Designing a minibinder against a Knr4/Smi1-like protein

The target is a Knr4/Smi1-like domain-containing protein from Flavobacteriaceae.

Target sequence: MENVIKRIEELGYKTEGLDNEKIKEIENYYKISLPLEYKLFLAKIGKTGDKFLRGEDCFYDRIFELREYANELLKDDNSEFKLKKEHFVFYSHQGYIFAFFDTSLKENCPIYYYFEGDLEPKIKYDSLSSFFEEQLENHILYLKTRG

Starting binder: MSRKFKRPLNSLEEVIDFLIYSAMQGNPALELRFAEEFLELVESGDAEDIKDFSPEDQEKVKELARAIIEALS

Predicted complex (target, then binder):
Amino acid sequence: MENVIKRIEELGYKTEGLDNEKIKEIENYYKISLPLEYKLFLAKIGKTGDKFLRGEDCFYDRIFELREYANELLKDDNSEFKLKKEHFVFYSHQGYIFAFFDTSLKENCPIYYYFEGDLEPKIKYDSLSSFFEEQLENHILYLKTRG
Amino acid sequence: MSRKFKRPLNSLEEVIDFLIYSAMQGNPALELRFAEEFLELVESGDAEDIKDFSPEDQEKVKELARAIIEALS
Repeated sequence: MENVIKRIEELGYKTEGLDNEKIKEIENYYKISLPLEYKLFLAKIGKTGDKFLRGEDCFYDRIFELREYANELLKDDNSEFKLKKEHFVFYSHQGYIFAFFDTSLKENCPIYYYFEGDLEPKIKYDSLSSFFEEQLENHILYLKTRG
Repeated sequence: MSRKFKRPLNSLEEVIDFLIYSAMQGNPALELRFAEEFLELVESGDAEDIKDFSPEDQEKVKELARAIIEALS
């Protein structure tokens, strides 16, 4: 996790992290204990990625809404899947996709994805590091295509 | 079908980012549906996010959406 965060910071954007008070606020709101790898992301980049993941919901400004977005999508799909208390939704793409992990797993949490119409989530990444590494690689590819 | 994005798209760059990130999610059926719905909203004048863009920028959005549809069809 530290390595991929360093690579993101090396893009030279105006990224900002959260202080410990805000990280604890998230844990208290959801009544959950977040894994160290995710808290490291929050501390370094959790307020804003600037141009990294721009327009995606992965930051503090929407973090308290993401579980609601996921539940709305599941309801609209008539899915029987239910998010457990220990599931933490950390990513949304405009409400059509959400990603989550199981916080009862203390480390190396697999990342579940749900696409609109799926009815059940599927593991897409082996870890938080793998998720952010893929987003970084996609972002770098995007920069090359713009150039 | 009319859709509202959870996060407003306020510039051409943000619309391009949205369409490209959608294409990178690895779900071709969802990518196709996003592009088709977005193109329909723009052509009908119902695209709240981009209706105030310049005619040139609106045309770039349509061209990108059409390119995605063609590639996935």

All structures and outcomes here are computed predictions, not experimental measurements.

It would seem from the prediction that p.Arg7Glu lowers affinity for the target. In the starting baseline, the binder's loop residue Arg7 lies against target Gly55, forms salt bridges with Asp57 and Asp61, and makes a backbone hydrogen bond to Gln94. The mutant cannot be placed reliably, but a carboxylate facing those aspartates would presumably be repelled.

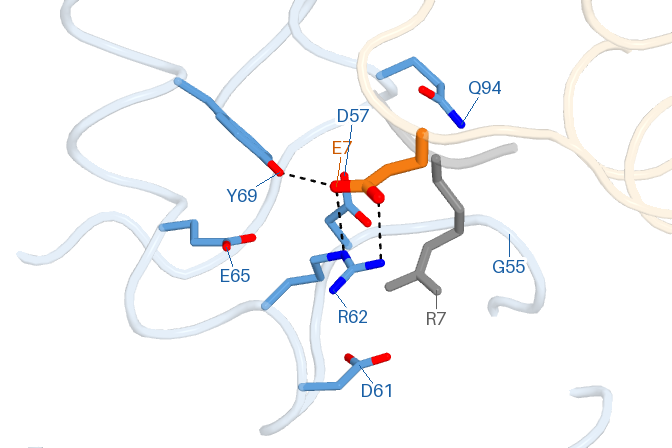
The p.Arg7Glu change, with the old side chain gray, the new one orange, and target residues including Asp57, Asp61 and Arg62 blue. The close-ups each come from a single predicted structure, whose polar contacts are dashed; only those that persist from model to model count as bonds in the text.

The binder with p.Lys6Val, p.Gln25Phe and p.Phe34Trp is predicted to underperform the baseline. In the binder's loops, Lys6 pairs with target Glu72 and Gln25 hydrogen bonds to target Tyr91 and Tyr113; on helix 2, Phe34 rests against target His93 and Tyr96. The changes remove polar groups and enlarge an aromatic ring, but no dependable pose emerges and none can be blamed individually.

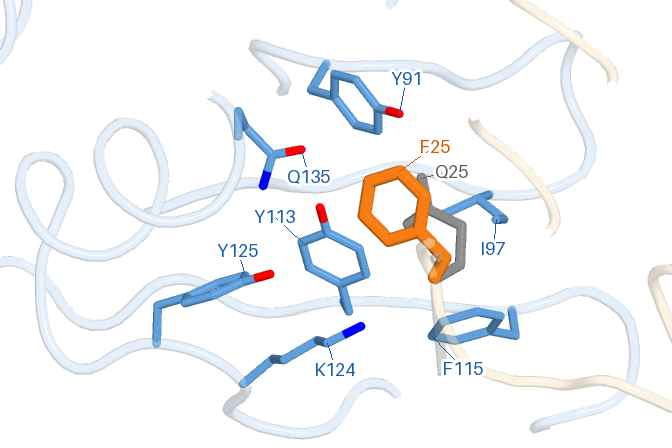
The p.Gln25Phe change among target Tyr91, Ile97, Tyr113 and Phe115.

Should the binder carry p.Pro28Ala, its affinity is expected to hold about steady. Neither side chain at this helix 2 position keeps in contact with the target, which probably explains the indifference, although binder Met24 loses its packing against target Leu141. The baseline stays.

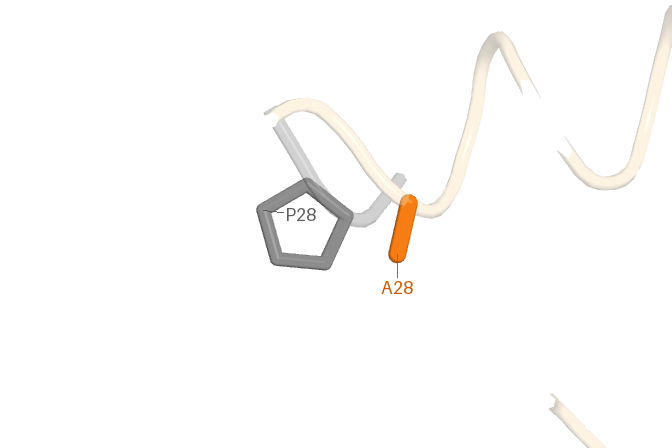
The p.Pro28Ala change, with no target residue near enough to draw.

Assuming the binder acquires p.Phe18Tyr, the modelled complex is more stable, and this becomes the baseline. Either ring on helix 1 sits against target His93 and Gln94. Elsewhere, binder Arg7 gains packing against target Arg62, while binder Phe5, Lys6 and Ser22 lose contacts with target Tyr96, Arg62 and His93, respectively. A hydroxyl may suit these polar neighbours, but the contacts do not clearly explain the gain.

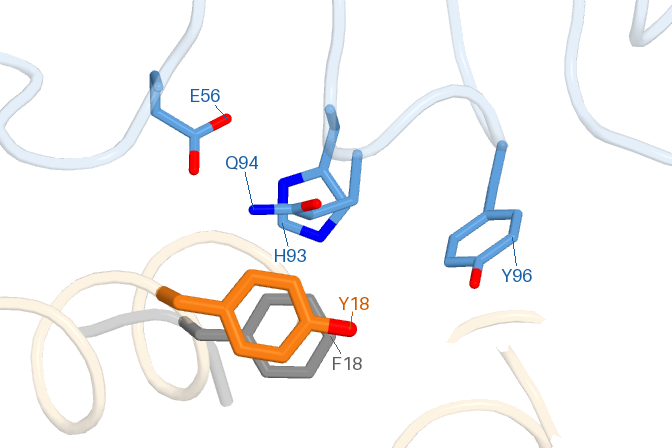
The p.Phe18Tyr change beside target Glu56, His93, Gln94 and Tyr96.

When p.Arg7Glu is introduced on this new baseline, the predicted complex is weaker. As before, the change takes away the partner of target Asp57 and Asp61 and leaves the pose uncertain. Binder Tyr18 apparently cannot make up for the reversed charge.

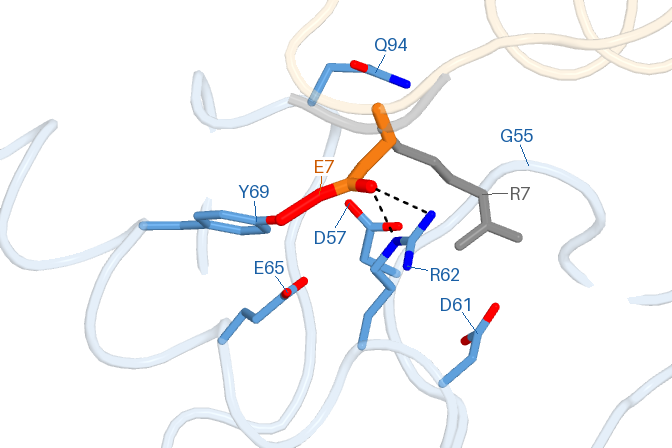
The p.Arg7Glu change near target Asp57, Asp61, Arg62 and Gln94.

For p.Arg7Trp, predicted affinity is severely compromised. Tryptophan cannot reproduce the salt bridges to the target's aspartates, and its rigid indole may fit poorly where arginine runs along target Gly55, Asp57 and Arg62. There is no trustworthy pose to check this against.

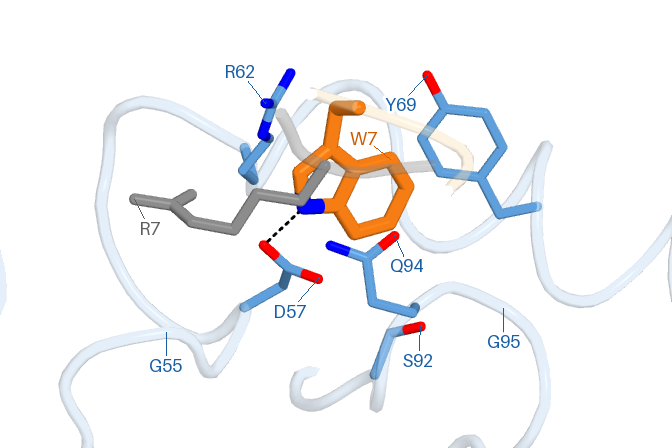
The p.Arg7Trp change with target Gly55, Asp57, Arg62 and Gln94.

It would seem that p.Arg33Tyr leaves computed affinity far lower. Arg33, on the binder's helix 2, forms a salt bridge with Glu116 in a target loop. The mutant finds no well-defined placement, plausibly because a neutral ring cannot replace that long, charged side chain.

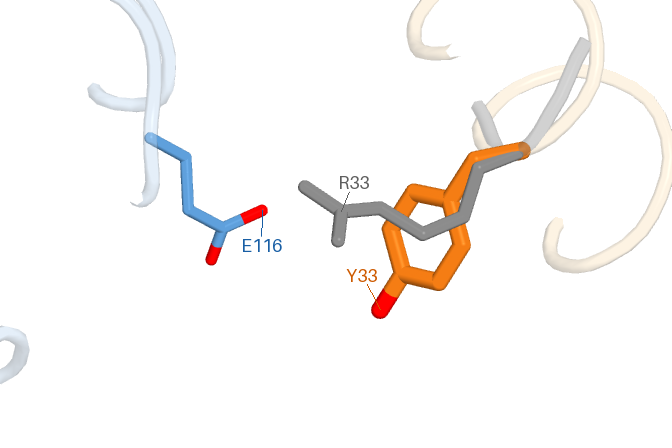
The p.Arg33Tyr change opposite target Glu116.

The binder with p.Tyr21Phe is predicted to bind less well than the baseline. Tyr21, on helix 1, lies against target Leu53 and Glu56 and hydrogen bonds to His139 and the Leu53 backbone. The mutant's pose is unresolved, but since only the hydroxyl is removed, a polar tip seems to matter here.

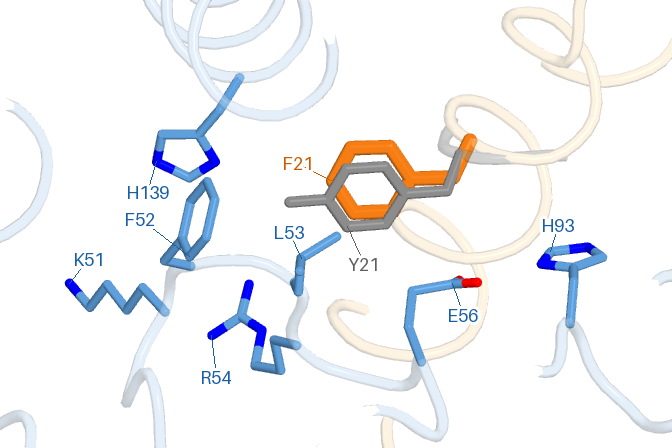
The p.Tyr21Phe change near target Leu53, Glu56 and His139.

Should the binder carry p.Tyr21Arg, its affinity is expected to rise, and the change joins the baseline. Arginine keeps the packing against target Leu53 and Glu56 without the tyrosine's hydrogen bonds. A positive tip near Glu56 probably more than compensates, which phenylalanine cannot do. Binder Lys6 and Ser22 regain hydrogen bonds to target Arg62 and His93, while binder Arg7 and Leu30 lose packing against target Arg62 and Ile97.

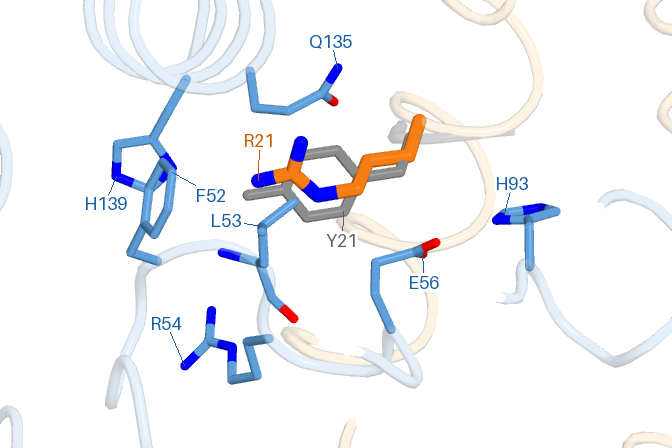
The p.Tyr21Arg change near target Leu53, Glu56 and His139.

Assuming the binder acquires p.Lys6Trp, the modelled complex is less stable. Tryptophan preserves the contacts with target Tyr69 and Gln94 and adds Gly95, but gives up the Glu72 salt bridge and the backbone hydrogen bond to Arg62. Binder Tyr18 also loses the packing and hydrogen bond it makes with target Tyr96 in this baseline. Extra surface seems a poor trade for the charge.

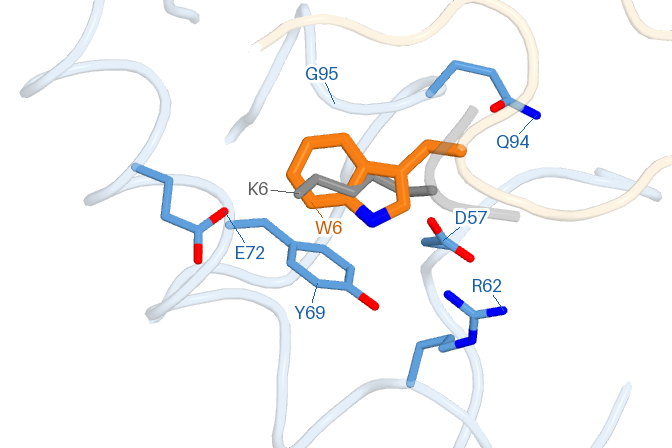
The p.Lys6Trp change with target Tyr69, Glu72, Gln94 and Gly95.

When p.Arg33His is introduced, the predicted complex is weaker. The salt bridge to target Glu116 disappears and no persistent contact replaces it. Histidine is shorter and mostly neutral, so this result, like the tyrosine one, suggests a need for both reach and charge.

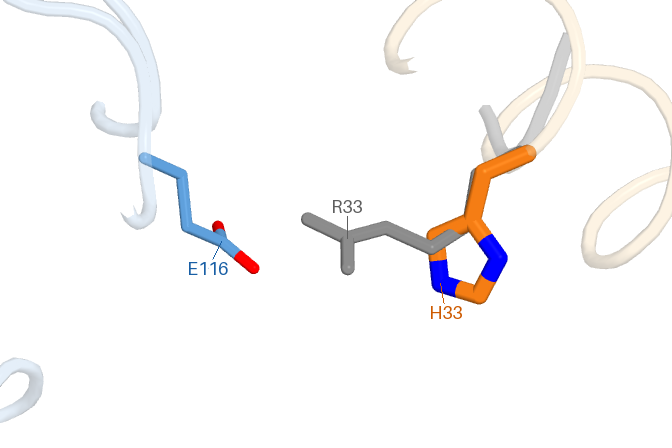
The p.Arg33His change opposite target Glu116.

For p.Arg7Lys, predicted affinity is compromised. Lysine keeps the salt bridge to target Asp61 and the backbone bond to Gln94, and adds a hydrogen bond to the Glu56 backbone, but merely rests against Asp57. Binder Lys6 and Gln25 gain packing against target Gly95 and Phe115. Charge alone appears insufficient, probably because arginine's broad guanidinium is better at engaging both aspartates.

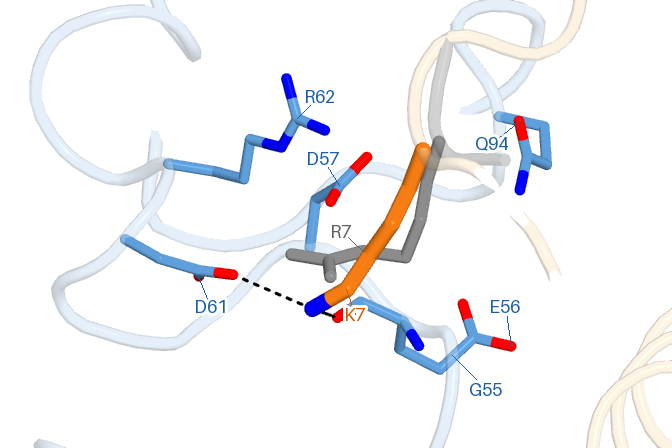
The p.Arg7Lys change among target Gly55, Glu56, Asp57 and Asp61.

It would seem that p.Glu13Tyr leaves computed affinity much lower. In this baseline, Glu13 on the binder's helix 1 forms a salt bridge with target Arg54. The mutant has no reliable pose, and swapping an acid for a bulky neutral ring beside that arginine is the likely cause.

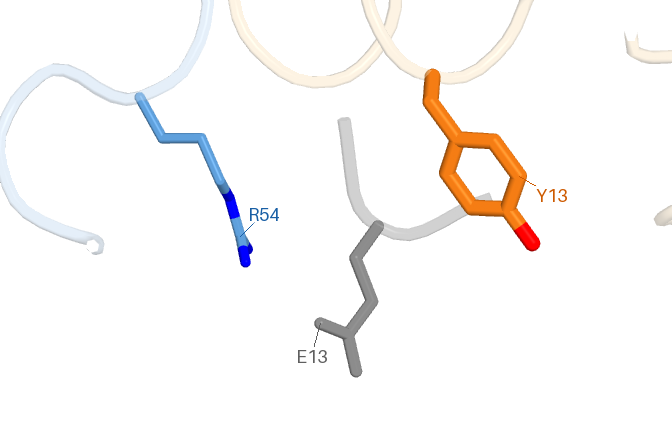
The p.Glu13Tyr mutant laid onto the earlier design's pose, beside target Arg54.

The binder with p.Gly26Gln is predicted to fall far short of the baseline. This loop glycine only grazes target Lys124, whereas glutamine hydrogen bonds to target Glu134. Binder Lys6 meanwhile trades its backbone bond to target Arg62 for packing against Gly95. These contacts do not explain so large a loss; perhaps the loop needs a backbone conformation that glycine adopts most easily.

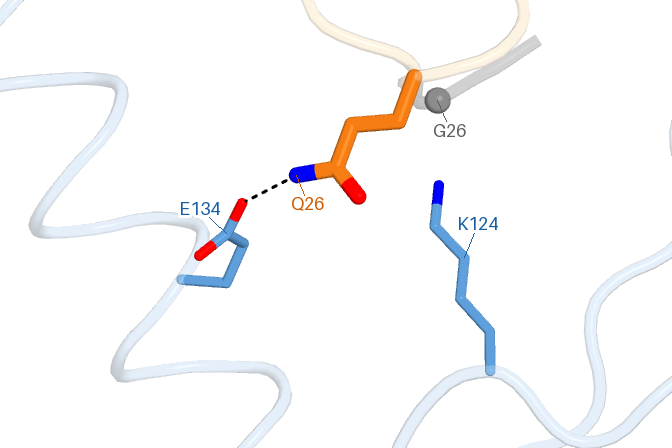
The p.Gly26Gln change with target Lys124 and Glu134.

Should the binder carry p.Glu13Asp, p.Gln25Ile and p.Phe34Val, its affinity is expected to rise sharply, and all three enter the baseline. The shorter acid pairs with target Arg146 instead of Arg54. Binder Ile25 stays against target Ile97, a good hydrophobic match, but drops the glutamine's hydrogen bonds to Tyr91 and Lys124. Binder Val34 touches target Tyr96, where phenylalanine also reaches Ile97.

Around them, binder Arg33 and Glu37 gain hydrogen bonds to the target's Glu116 backbone and Tyr96, respectively, while binder Tyr18 lets go of Tyr96. Binder Lys6 again exchanges target Arg62 for Gly95. Because the changes arrive together, the credit cannot be divided.

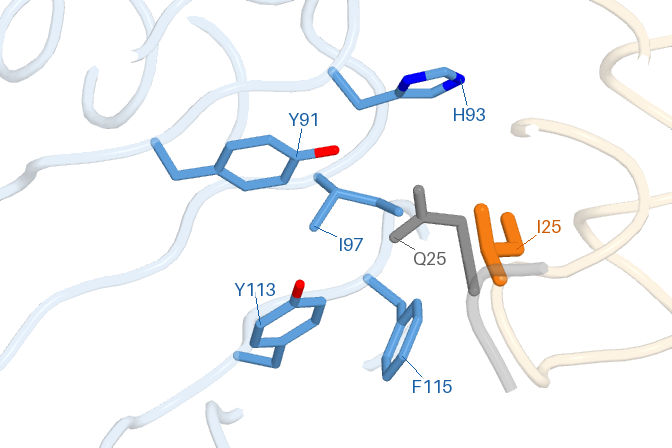
The p.Gln25Ile change among target Tyr91, Ile97, Tyr113 and Phe115.

Assuming the binder acquires p.Val34Lys, the modelled complex is more stable, and the change is kept. Lysine retains the packing against target Tyr96 and adds a salt bridge to Glu116, a combination that probably accounts for the gain. Binder Ser22 gains a hydrogen bond to target Tyr96 as binder Glu37 loses its own. Binder Ile25 picks up target Phe115, and binder Arg3 releases target Tyr96 and Glu116.

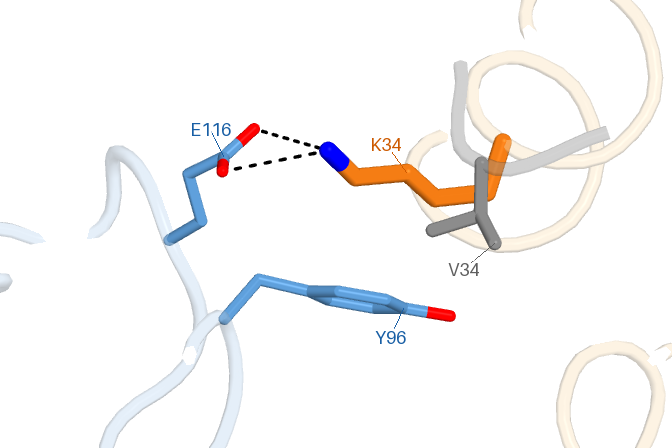
The p.Val34Lys change beside target Tyr96 and Glu116.

This mutant is the best overall and is predicted to bind far better than the starting binder. Relative to the start, it carries p.Glu13Asp, p.Phe18Tyr, p.Tyr21Arg, p.Gln25Ile and p.Phe34Lys.

Final binder: MSRKFKRPLNSLDEVIDYLIRSAMIGNPALELRKAEEFLELVESGDAEDIKDFSPEDQEKVKELARAIIEALS

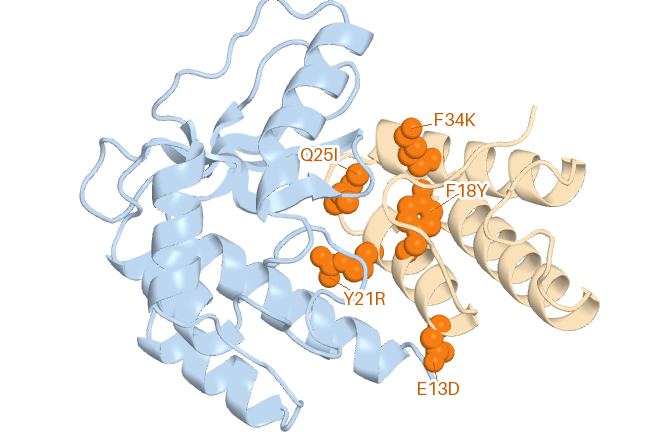
The whole final complex, with the target pale blue, the binder pale orange, and side chains that differ from the start as orange spheres.

The predictions favor a binder that answers the target's charges site by site. Binder Lys6 meets target Glu72, Arg7 spans target Asp57 and Asp61, Arg21 forms a salt bridge with target Glu56 in the final model, and Arg33 and Lys34 share target Glu116. Acids suit binder positions 13 and 17, facing target Arg146 and Arg54. For packing, the favored design has Tyr18 against target His93 and Gln94, Ile20 against target Tyr142, and aliphatic residues at 25 and 30 over the target's strand residues Ile97 and Phe115, although positions 17, 20 and 30 are untested and 25 is never varied alone. Binder position 28 tolerates alanine, while 26 is best left as glycine. The predictions argue against replacing Arg7, even with lysine, against a wholly nonpolar ring at 21, and against trading the charges at 6, 13 or 33 for aromatic side chains.